Reading the mutations in a minibinder designed against a DUF4625 protein

The target was a DUF4625 domain-containing protein from Bacteroidota, and the binder was a 68-residue miniprotein. All structures and binding outcomes here came from computation rather than experiment.

Target sequence: MKNYLLAFSFLALLAGCNKDKFQTAPQLTLLEAGNLEVPYGGALRLRLEFTDKEGDVDDTLFIRRVRINQRSTPTVRDSLKIKVPDFPDRNKGEIVLDLTYQNYLISSAAPLNVPNTNPPVKESDSLIYKFVLKDKAGNKSDTLVVNGIVVQRR

Starting binder sequence: SDDEEIEGNIFVVIRPDGTAELYVAKTLEDVLSIPDYLLIGRASVKTKAEAKRMIEYFREWVKRQEAQ

Structure prediction before any mutation:
């Protein structure tokens, strides 16, 4: 047997203590993003890196989607959250997110027509995705922002 | 020979419905063909001992998610 199919990564960094607590806020950074111009039916793949010095406390990744379409009022969706296990003994972890078309990228509303187009062209969804990692103690990372996302509609 | 060096990764695959599975593979590309994932966590491992420890940790973590 060579390899098992098991997926997860994180690195925990033990920091020196201070007089208030032996706690450090987690960190979250973007390693790589797929094509931010997402074709109809496509997905956006994001690779993130996190740190969590507490080691064996489950973290939660909070996800906020901001839709900023030119021809509609901006909307916000922030009910998405994912439990992410920490590894003791490591100070960094790697996450890949697959934001699929129907579930994470398009609005549930029908897209608007772009004026004066023949044949009609649908307005794309324009998105900003924001991420915060929060440990069980309530410490949170800085907000990681991925902007410039354009999703084709039909 | 649990100290034997290996080159591998342990992946935790989480689906939109919250179910989770464990995968051991050499590269992320080996796991990306799995359908219907939302999040993949990756832990590189350098020895068999490390791999065994990580597999047991993640198996317990997955069980805790199912109990909720």
């Amino acid at each position: 047997m060579k390899n098992y199919l098991l997926a997860f990564s994180f690195l925990a960094l033990l920091a020196g203590c201070n007089k208030d607590k032996f706690q450090t806020a987690p960190q979250l950074t973007l390693l790589e993003a797929g094509n931010l111009e997402v074709p109809y039916g496509g997905a956006l793949r994001l690779r993130l890196e996190f740190t969590d010095k507490e080691g064996d406390v489950d973290d939660t990744l909070f996800i906020r989607r901001v839709r900023i379409n030119q021809r509609s009022t901006p909307t916000v969706r922030d009910s998405l959250k994912i439990k992410v296990p920490d590894f003791p003994d490591r100070n960094k972890g790697e996450i890949v997110l697959d934001l699929t078309y129907q579930n994470y990228l398009i609005s549930s509303a029908a897209p608007l027509n772009v004026p004066n187009t023949n044949p009609p062209v649908k307005e794309s969804d324009s998105l900003i995705y924001k991420f915060v990692l929060k440990d069980k103690a309530g410490n949170k990372s800085d907000t990681l922002v991925v902007n410039g996302i354009v999703v084709q509609r039909r | 020979s649990d100290d034997e060096e290996i080159e591998g990764n342990i992946f935790v695959v989480i689906r939109p419905d919250g179910t989770a599975e464990l995968y051991v593979a050499k590269t992320l590309e080996d796991v990306l063909s799995i359908p219907d994932y939302l999040l993949i966590g990756r832990a590189s491992v350098k020895t068999k001992a490390e791999a065994k420890r990580m597999i047991e940790y993640f198996r317990e973590w997955v069980k805790r998610q199912e109990a909720q």

The binder's third strand lay alongside a target strand, with L38, I40 and R42 forming backbone hydrogen bonds to the target's D98, V96 and E94. Binder L38 and L39 rested against hydrophobic target residues around I82. The binder's helix followed the target's stretch from K83 to R90, presenting M54, Y57, F58 and W61. Salt bridges joined binder R42 to target E94 and binder E50 to target R90.

Each candidate was made from, and compared with, the template, meaning the best design so far. Mutations always refer to the binder.

Candidate 1. The predicted verdict on L38D was a large setback. In the third strand, leucine had nestled against the target's I82 and Y104, whereas the aspartate variant could not be placed on the target with confidence. A short, charged side chain probably suited this greasy patch poorly, especially with the target's acidic D98 nearby.

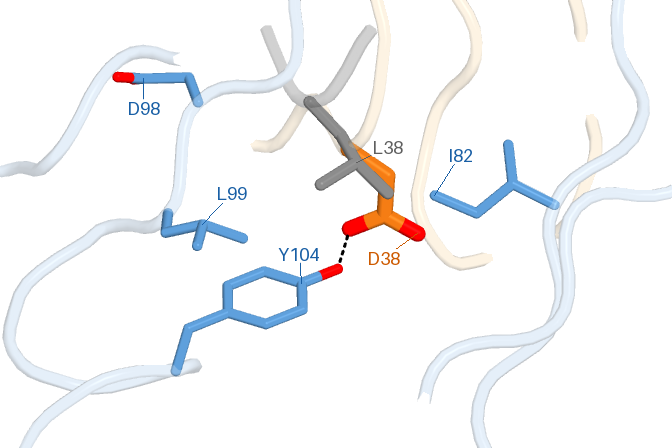
L38D is shown with target I82, D98, L99 and Y104, with the old side chain gray, the new one orange and target residues blue. Dashes in these pictures mark polar contacts in a single prediction; the text goes by what most predictions agree on, which may be fewer bonds.

Candidate 2. Applied to this binder, R42E/R53H was predicted to be detrimental. Glutamate kept the strand's backbone bond to target E94 but replaced a salt bridge with neighbouring negative charges. On the helix, histidine lost the arginine's faint contact with target D89. The binder shifted, parting L32 from target R45 and M54 from target R90. Repulsion was a plausible cause, though neither mutation was tested alone.

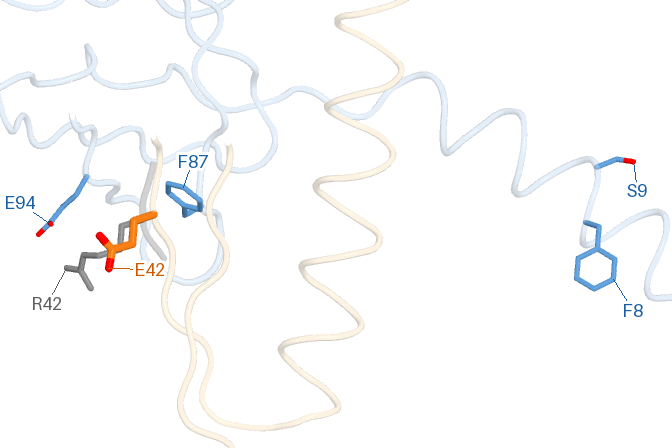
R42E is shown with target F8, S9, F87 and E94.

Candidate 3. Once N9R was made, the modelled interaction was undermined. Neither asparagine nor arginine at this first-strand position held a steady contact with the target. The binder settled differently, but the contacts did not explain why.

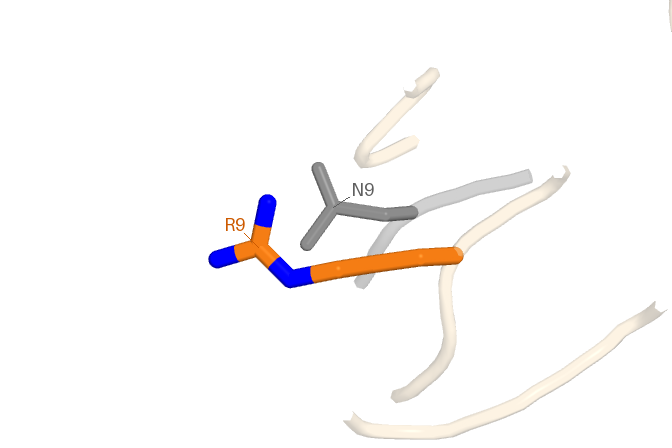
N9R is shown with no target residue close enough to be drawn.

Candidate 4. L38A amounted to a predicted setback. Alanine only grazed the target's I82, Y104 and their neighbours, and the backbone bond to D98 was no longer seen. Binder Q68 gained a hydrogen bond to target K83, but a methyl group seemed too small to fill leucine's place.

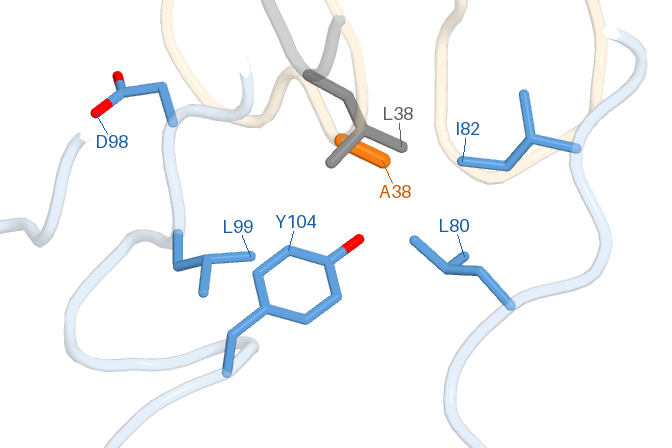
L38A is shown with target L80, I82, D98, L99 and Y104.

Candidate 5. L22G was expected to be detrimental to binding. This second-strand position had no steady target contact before or after, and binder Q65 even gained a hydrogen bond to target D58. The cost may have lain within the binder, since glycine removes side-chain packing and tends to destabilize strands.

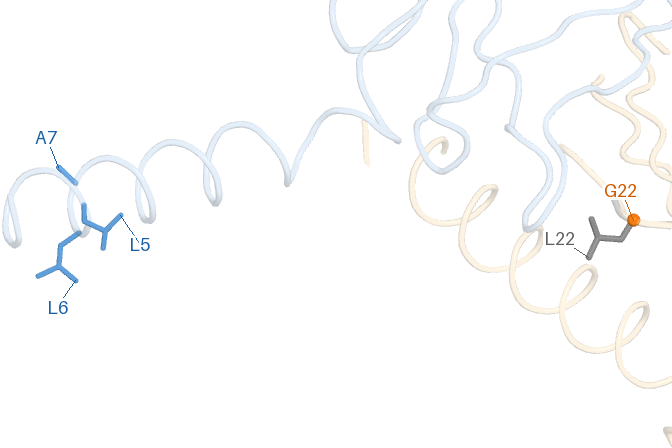
L22G is shown with target L5, L6 and A7.

Candidate 6. With G41L in place, the predicted interaction was strengthened. Glycine, in the middle of the third strand, had merely brushed target E94. Leucine reached the target's F50, V84, P85, F87 and I95, apparently filling a hydrophobic hollow that had been left vacant. This candidate became the template.

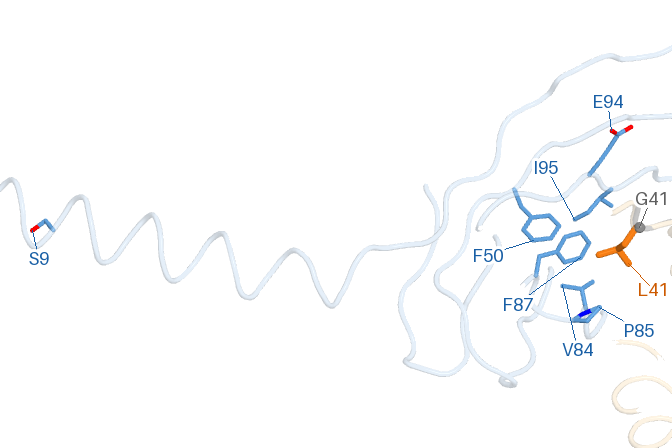
G41L is shown with target F50, V84, P85, F87 and I95 among its neighbours.

Candidate 7. The computed result for E7D/A43L was a large improvement. Loop position 7 made no steady target contact with either acid. Further along the chain, strand residue A43 had touched target F87, and leucine extended that contact to R90. Binder M54 and Y57 also closed onto F87, and V12 onto target P85, although binder L41 left target I95 and binder R53 lost a salt bridge to target D89. Tighter enclosure of the F87 ring was the likelier explanation, but A43L was not isolated. Both mutations joined G41L in the template.

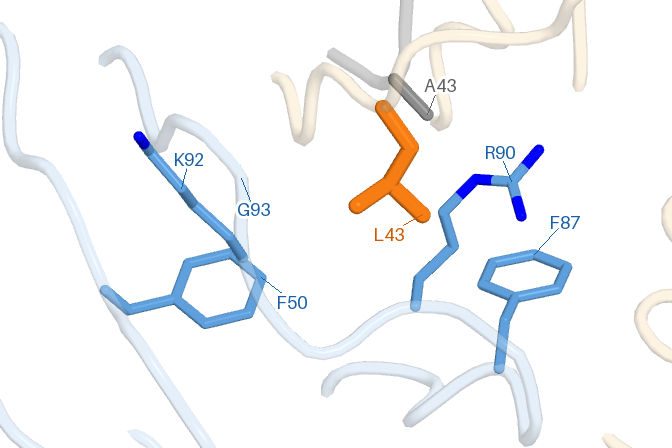
A43L is shown with target F50, F87, R90, K92 and G93.

Candidate 8. Applied to the new template, L41V was predicted to be highly detrimental. Valine still met the target's F50 and V84 but no longer reached P85, while binder R53 regained its bridge to target D89. Valine generally favors strands, so the result suggested that leucine's extra reach mattered more here.

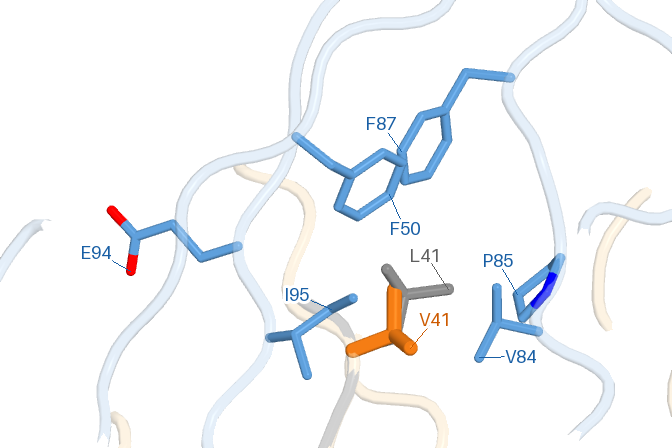
L41V is shown with target F50, V84, P85, F87 and I95 among its neighbours.

Candidate 9. Once L38I/W61F was made, the computed interaction was weakened. Isoleucine kept leucine's contacts with target I82, Y104 and D98. On the helix, phenylalanine still covered the target's K83, V84 and P85, but lacked the ring NH that lets tryptophan hydrogen-bond to target D58. The bond from binder Y37 to target R45 also disappeared, while the R53 bridge returned. Either mutation could have contributed.

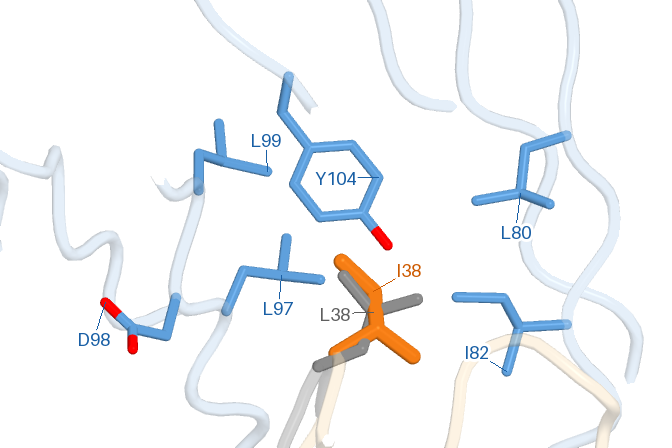
L38I is shown with target L80, I82, L97, D98 and Y104 among its neighbours.

Candidate 10. In the prediction, L43E/R64K was a large setback. Glutamate stayed against target F87 and formed a salt bridge with R90, while lysine lost the bridge that R64 had made from the helix to target D58. Despite some gains elsewhere, binder M54 and Y57 came away from F87, and V12 from target P85. A charge beside the aromatic ring may have loosened the surrounding cluster.

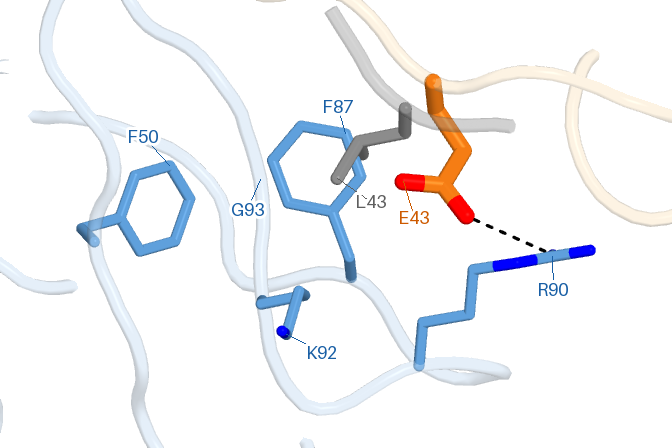
L43E is shown with target F50, F87, R90, K92 and G93.

Candidate 11. L38M/L39Y was expected to harm binding severely. Methionine kept the backbone bond but moved from the target's I82 and Y104 to L80. Tyrosine retained contact with target I82, I95 and L97 and added a hydrogen bond to the K83 backbone, while binder V12 lost target P85. The vacated patch or the bulkier, more polar ring could have been responsible.

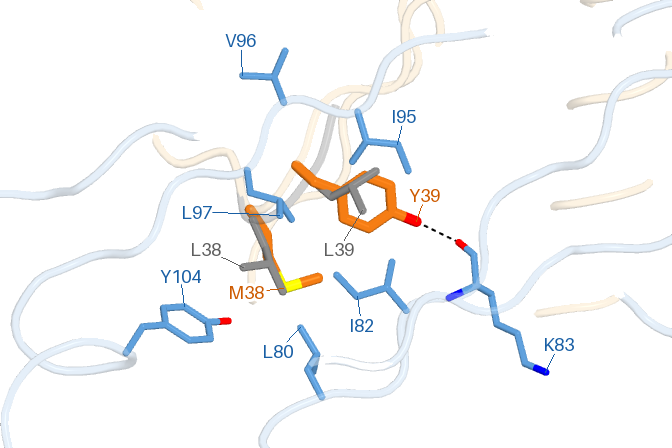
L38M and L39Y are shown with target L80, I82, K83, I95, L97 and Y104 among their neighbours.

Candidate 12. After M54Q/Q65L, the modelled interaction was badly undermined. Methionine had lain against target F87 and R90, whereas glutamine only skimmed P88, D89 and R90. Binder Y57 also lost F87, and V12 lost target P85. Further along the helix, position 65 touched the target only lightly with either side chain, so a polar residue disturbing the F87 cluster seemed the likelier cause.

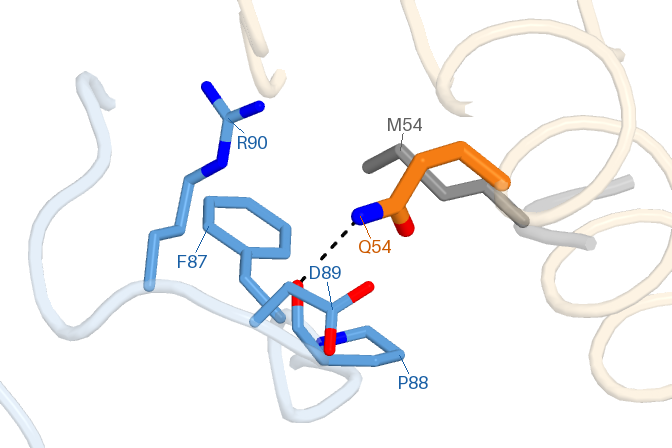
M54Q is shown with target F87, P88, D89 and R90.

Candidate 13. The predicted verdict on L32Y/I40M was a large setback. Tyrosine in the loop still leaned on target R45, and methionine kept the backbone bond to target V96. However, binder L41 lost target V84 and binder L43 lost target R90. Replacing a strand-favoring isoleucine might have unsettled these neighbours, but the contacts at the mutated positions offered no explanation.

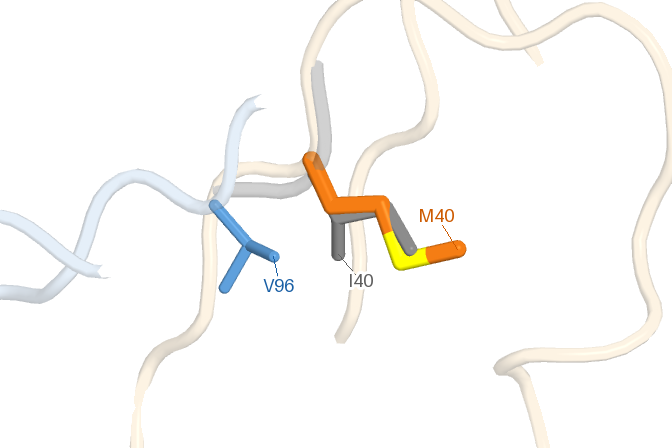
I40M is shown with target V96.

Candidate 14. Applied to the template, L38I/R64K was predicted to be neutral, and it was not carried forward. Isoleucine again preserved leucine's contacts, lysine again lost the bridge to target D58, and binder Y37 lost its bond to target R45. Unless their effects cancelled, both mutations were tolerated. That pointed toward W61F as the costly mutation in candidate 9, and L43E in candidate 10.

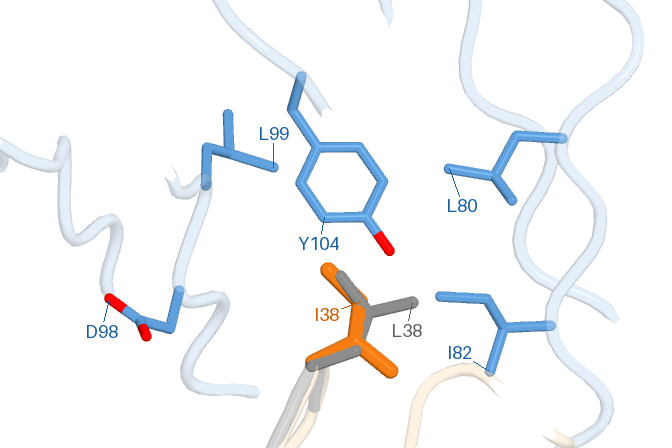
L38I is shown with target L80, I82, D98, L99 and Y104.

Candidate 15. Once F58L was made, the predicted interaction was greatly weakened. The helix's phenylalanine had met target F87, and leucine touched both F87 and P85. Yet binder V12 lost P85 and binder Y57 lost F87. The larger, flat ring probably supported its neighbours in a way leucine could not.

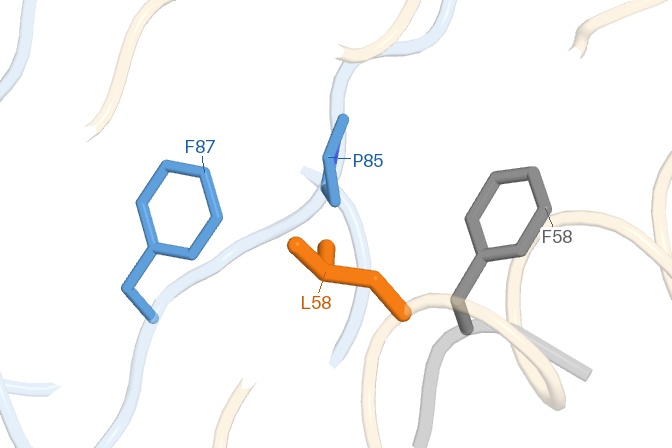
F58L is shown with target P85 and F87.

Candidate 16. L39F/W61V came out as a large computed setback. Phenylalanine kept leucine's partners and also reached the target's L61 and V84, and binder I14 picked up target P85. Valine, however, lost all of tryptophan's steady contacts, with target D58, K83, V84 and P85. That loss was the more obvious suspect, though crowding by phenylalanine could not be excluded.

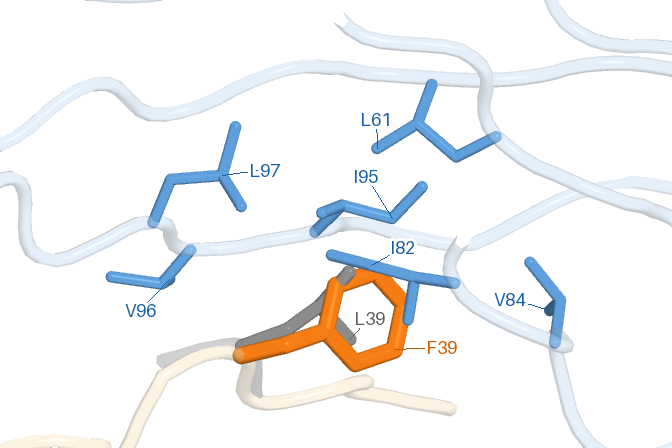
L39F is shown with target L61, I82, V84, I95, V96 and L97.

Candidate 17. I40M/L43E was predicted to be highly detrimental. Methionine maintained the backbone bond to target V96, and glutamate bridged to target R90 but left F87. Binder M54 also lost F87, V12 lost target P85, and binder R42 came near the like-charged target R47. The hydrophobic cluster again appeared to loosen, although the two mutations' shares were unresolved.

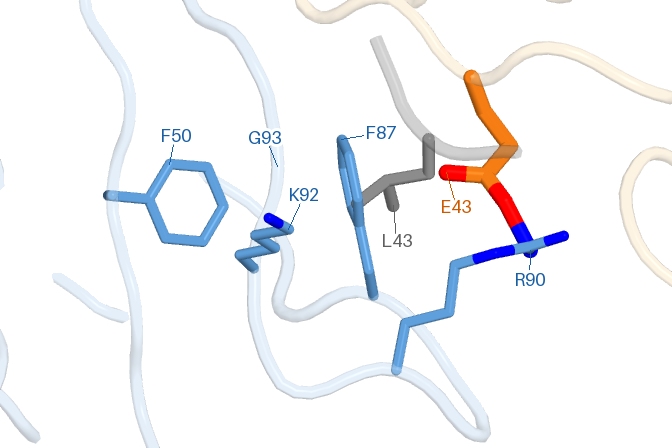
L43E is shown with target F50, F87, R90, K92 and G93.

Candidate 18. With R42Q/L43E, the modelled interaction was severely undermined. Glutamine kept the backbone bond to target E94 but gave up arginine's side-chain packing and salt bridge. Glutamate touched target F87 and bridged to R90, while binder M54 and Y57 again withdrew from F87. Every candidate containing L43E had fared much worse, suggesting that its salt bridge could not replace leucine's packing.

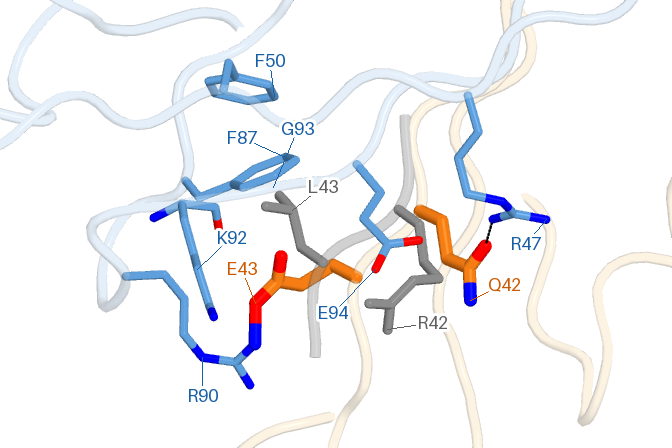
R42Q and L43E are shown with target R47, F50, F87, R90 and E94 among their neighbours.

Candidate 19. The prediction for L38E was a setback. Glutamate kept leucine's contacts and added a hydrogen bond to target Y104. Binder S44 gained one to target R90, while binder L41 lost target V84. Glutamate's longer side chain could perhaps pack where aspartate's could not, but its charge probably remained a liability on this hydrophobic patch.

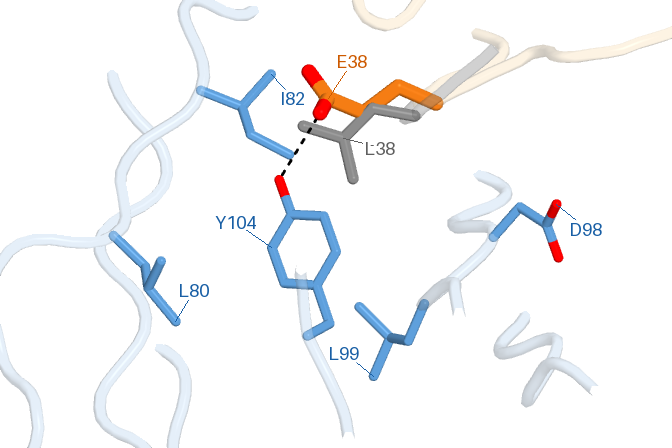
L38E is shown with target L80, I82, D98, L99 and Y104.

The best design overall was candidate 7, carrying E7D/G41L/A43L. Its interface was modelled with confidence, and it was predicted to bind far better than the starting design.

Final binder sequence: SDDEEIDGNIFVVIRPDGTAELYVAKTLEDVLSIPDYLLILRLSVKTKAEAKRMIEYFREWVKRQEAQ

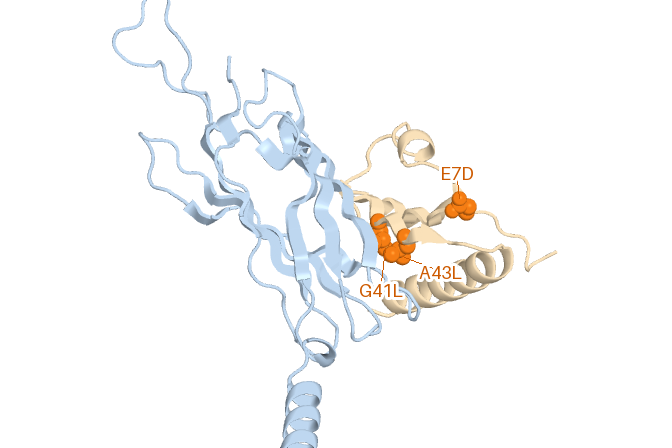
The final complex is shown with the target pale blue, the binder pale orange and the side chains that differ from the start as orange spheres.

The predictions favored a binder strand paired with the target's E94, V96 and D98 and lined with well-fitting hydrophobic side chains. Position 38 suited leucine, or apparently isoleucine, against target I82 and Y104. Position 41 needed leucine's reach toward target F50, V84 and P85, and the best design placed another leucine at 43 against target F87. On the helix, the favored arrangement had M54, Y57 and F58 around F87, with W61 covering target K83 to P85 and bonding to D58. Keeping binder L39, I40 and R42, the last opposite target E94, was also favored, though on evidence from paired mutations only.

The predictions argued against acids at binder positions 38, 42 and 43, smaller side chains at 38, 41, 58 and 61, and a polar residue at 54. Even away from the interface, arginine at 9 and glycine at 22 were disfavored. Added hydrogen bonds and salt bridges repeatedly failed to compensate when the hydrophobic fit was disturbed.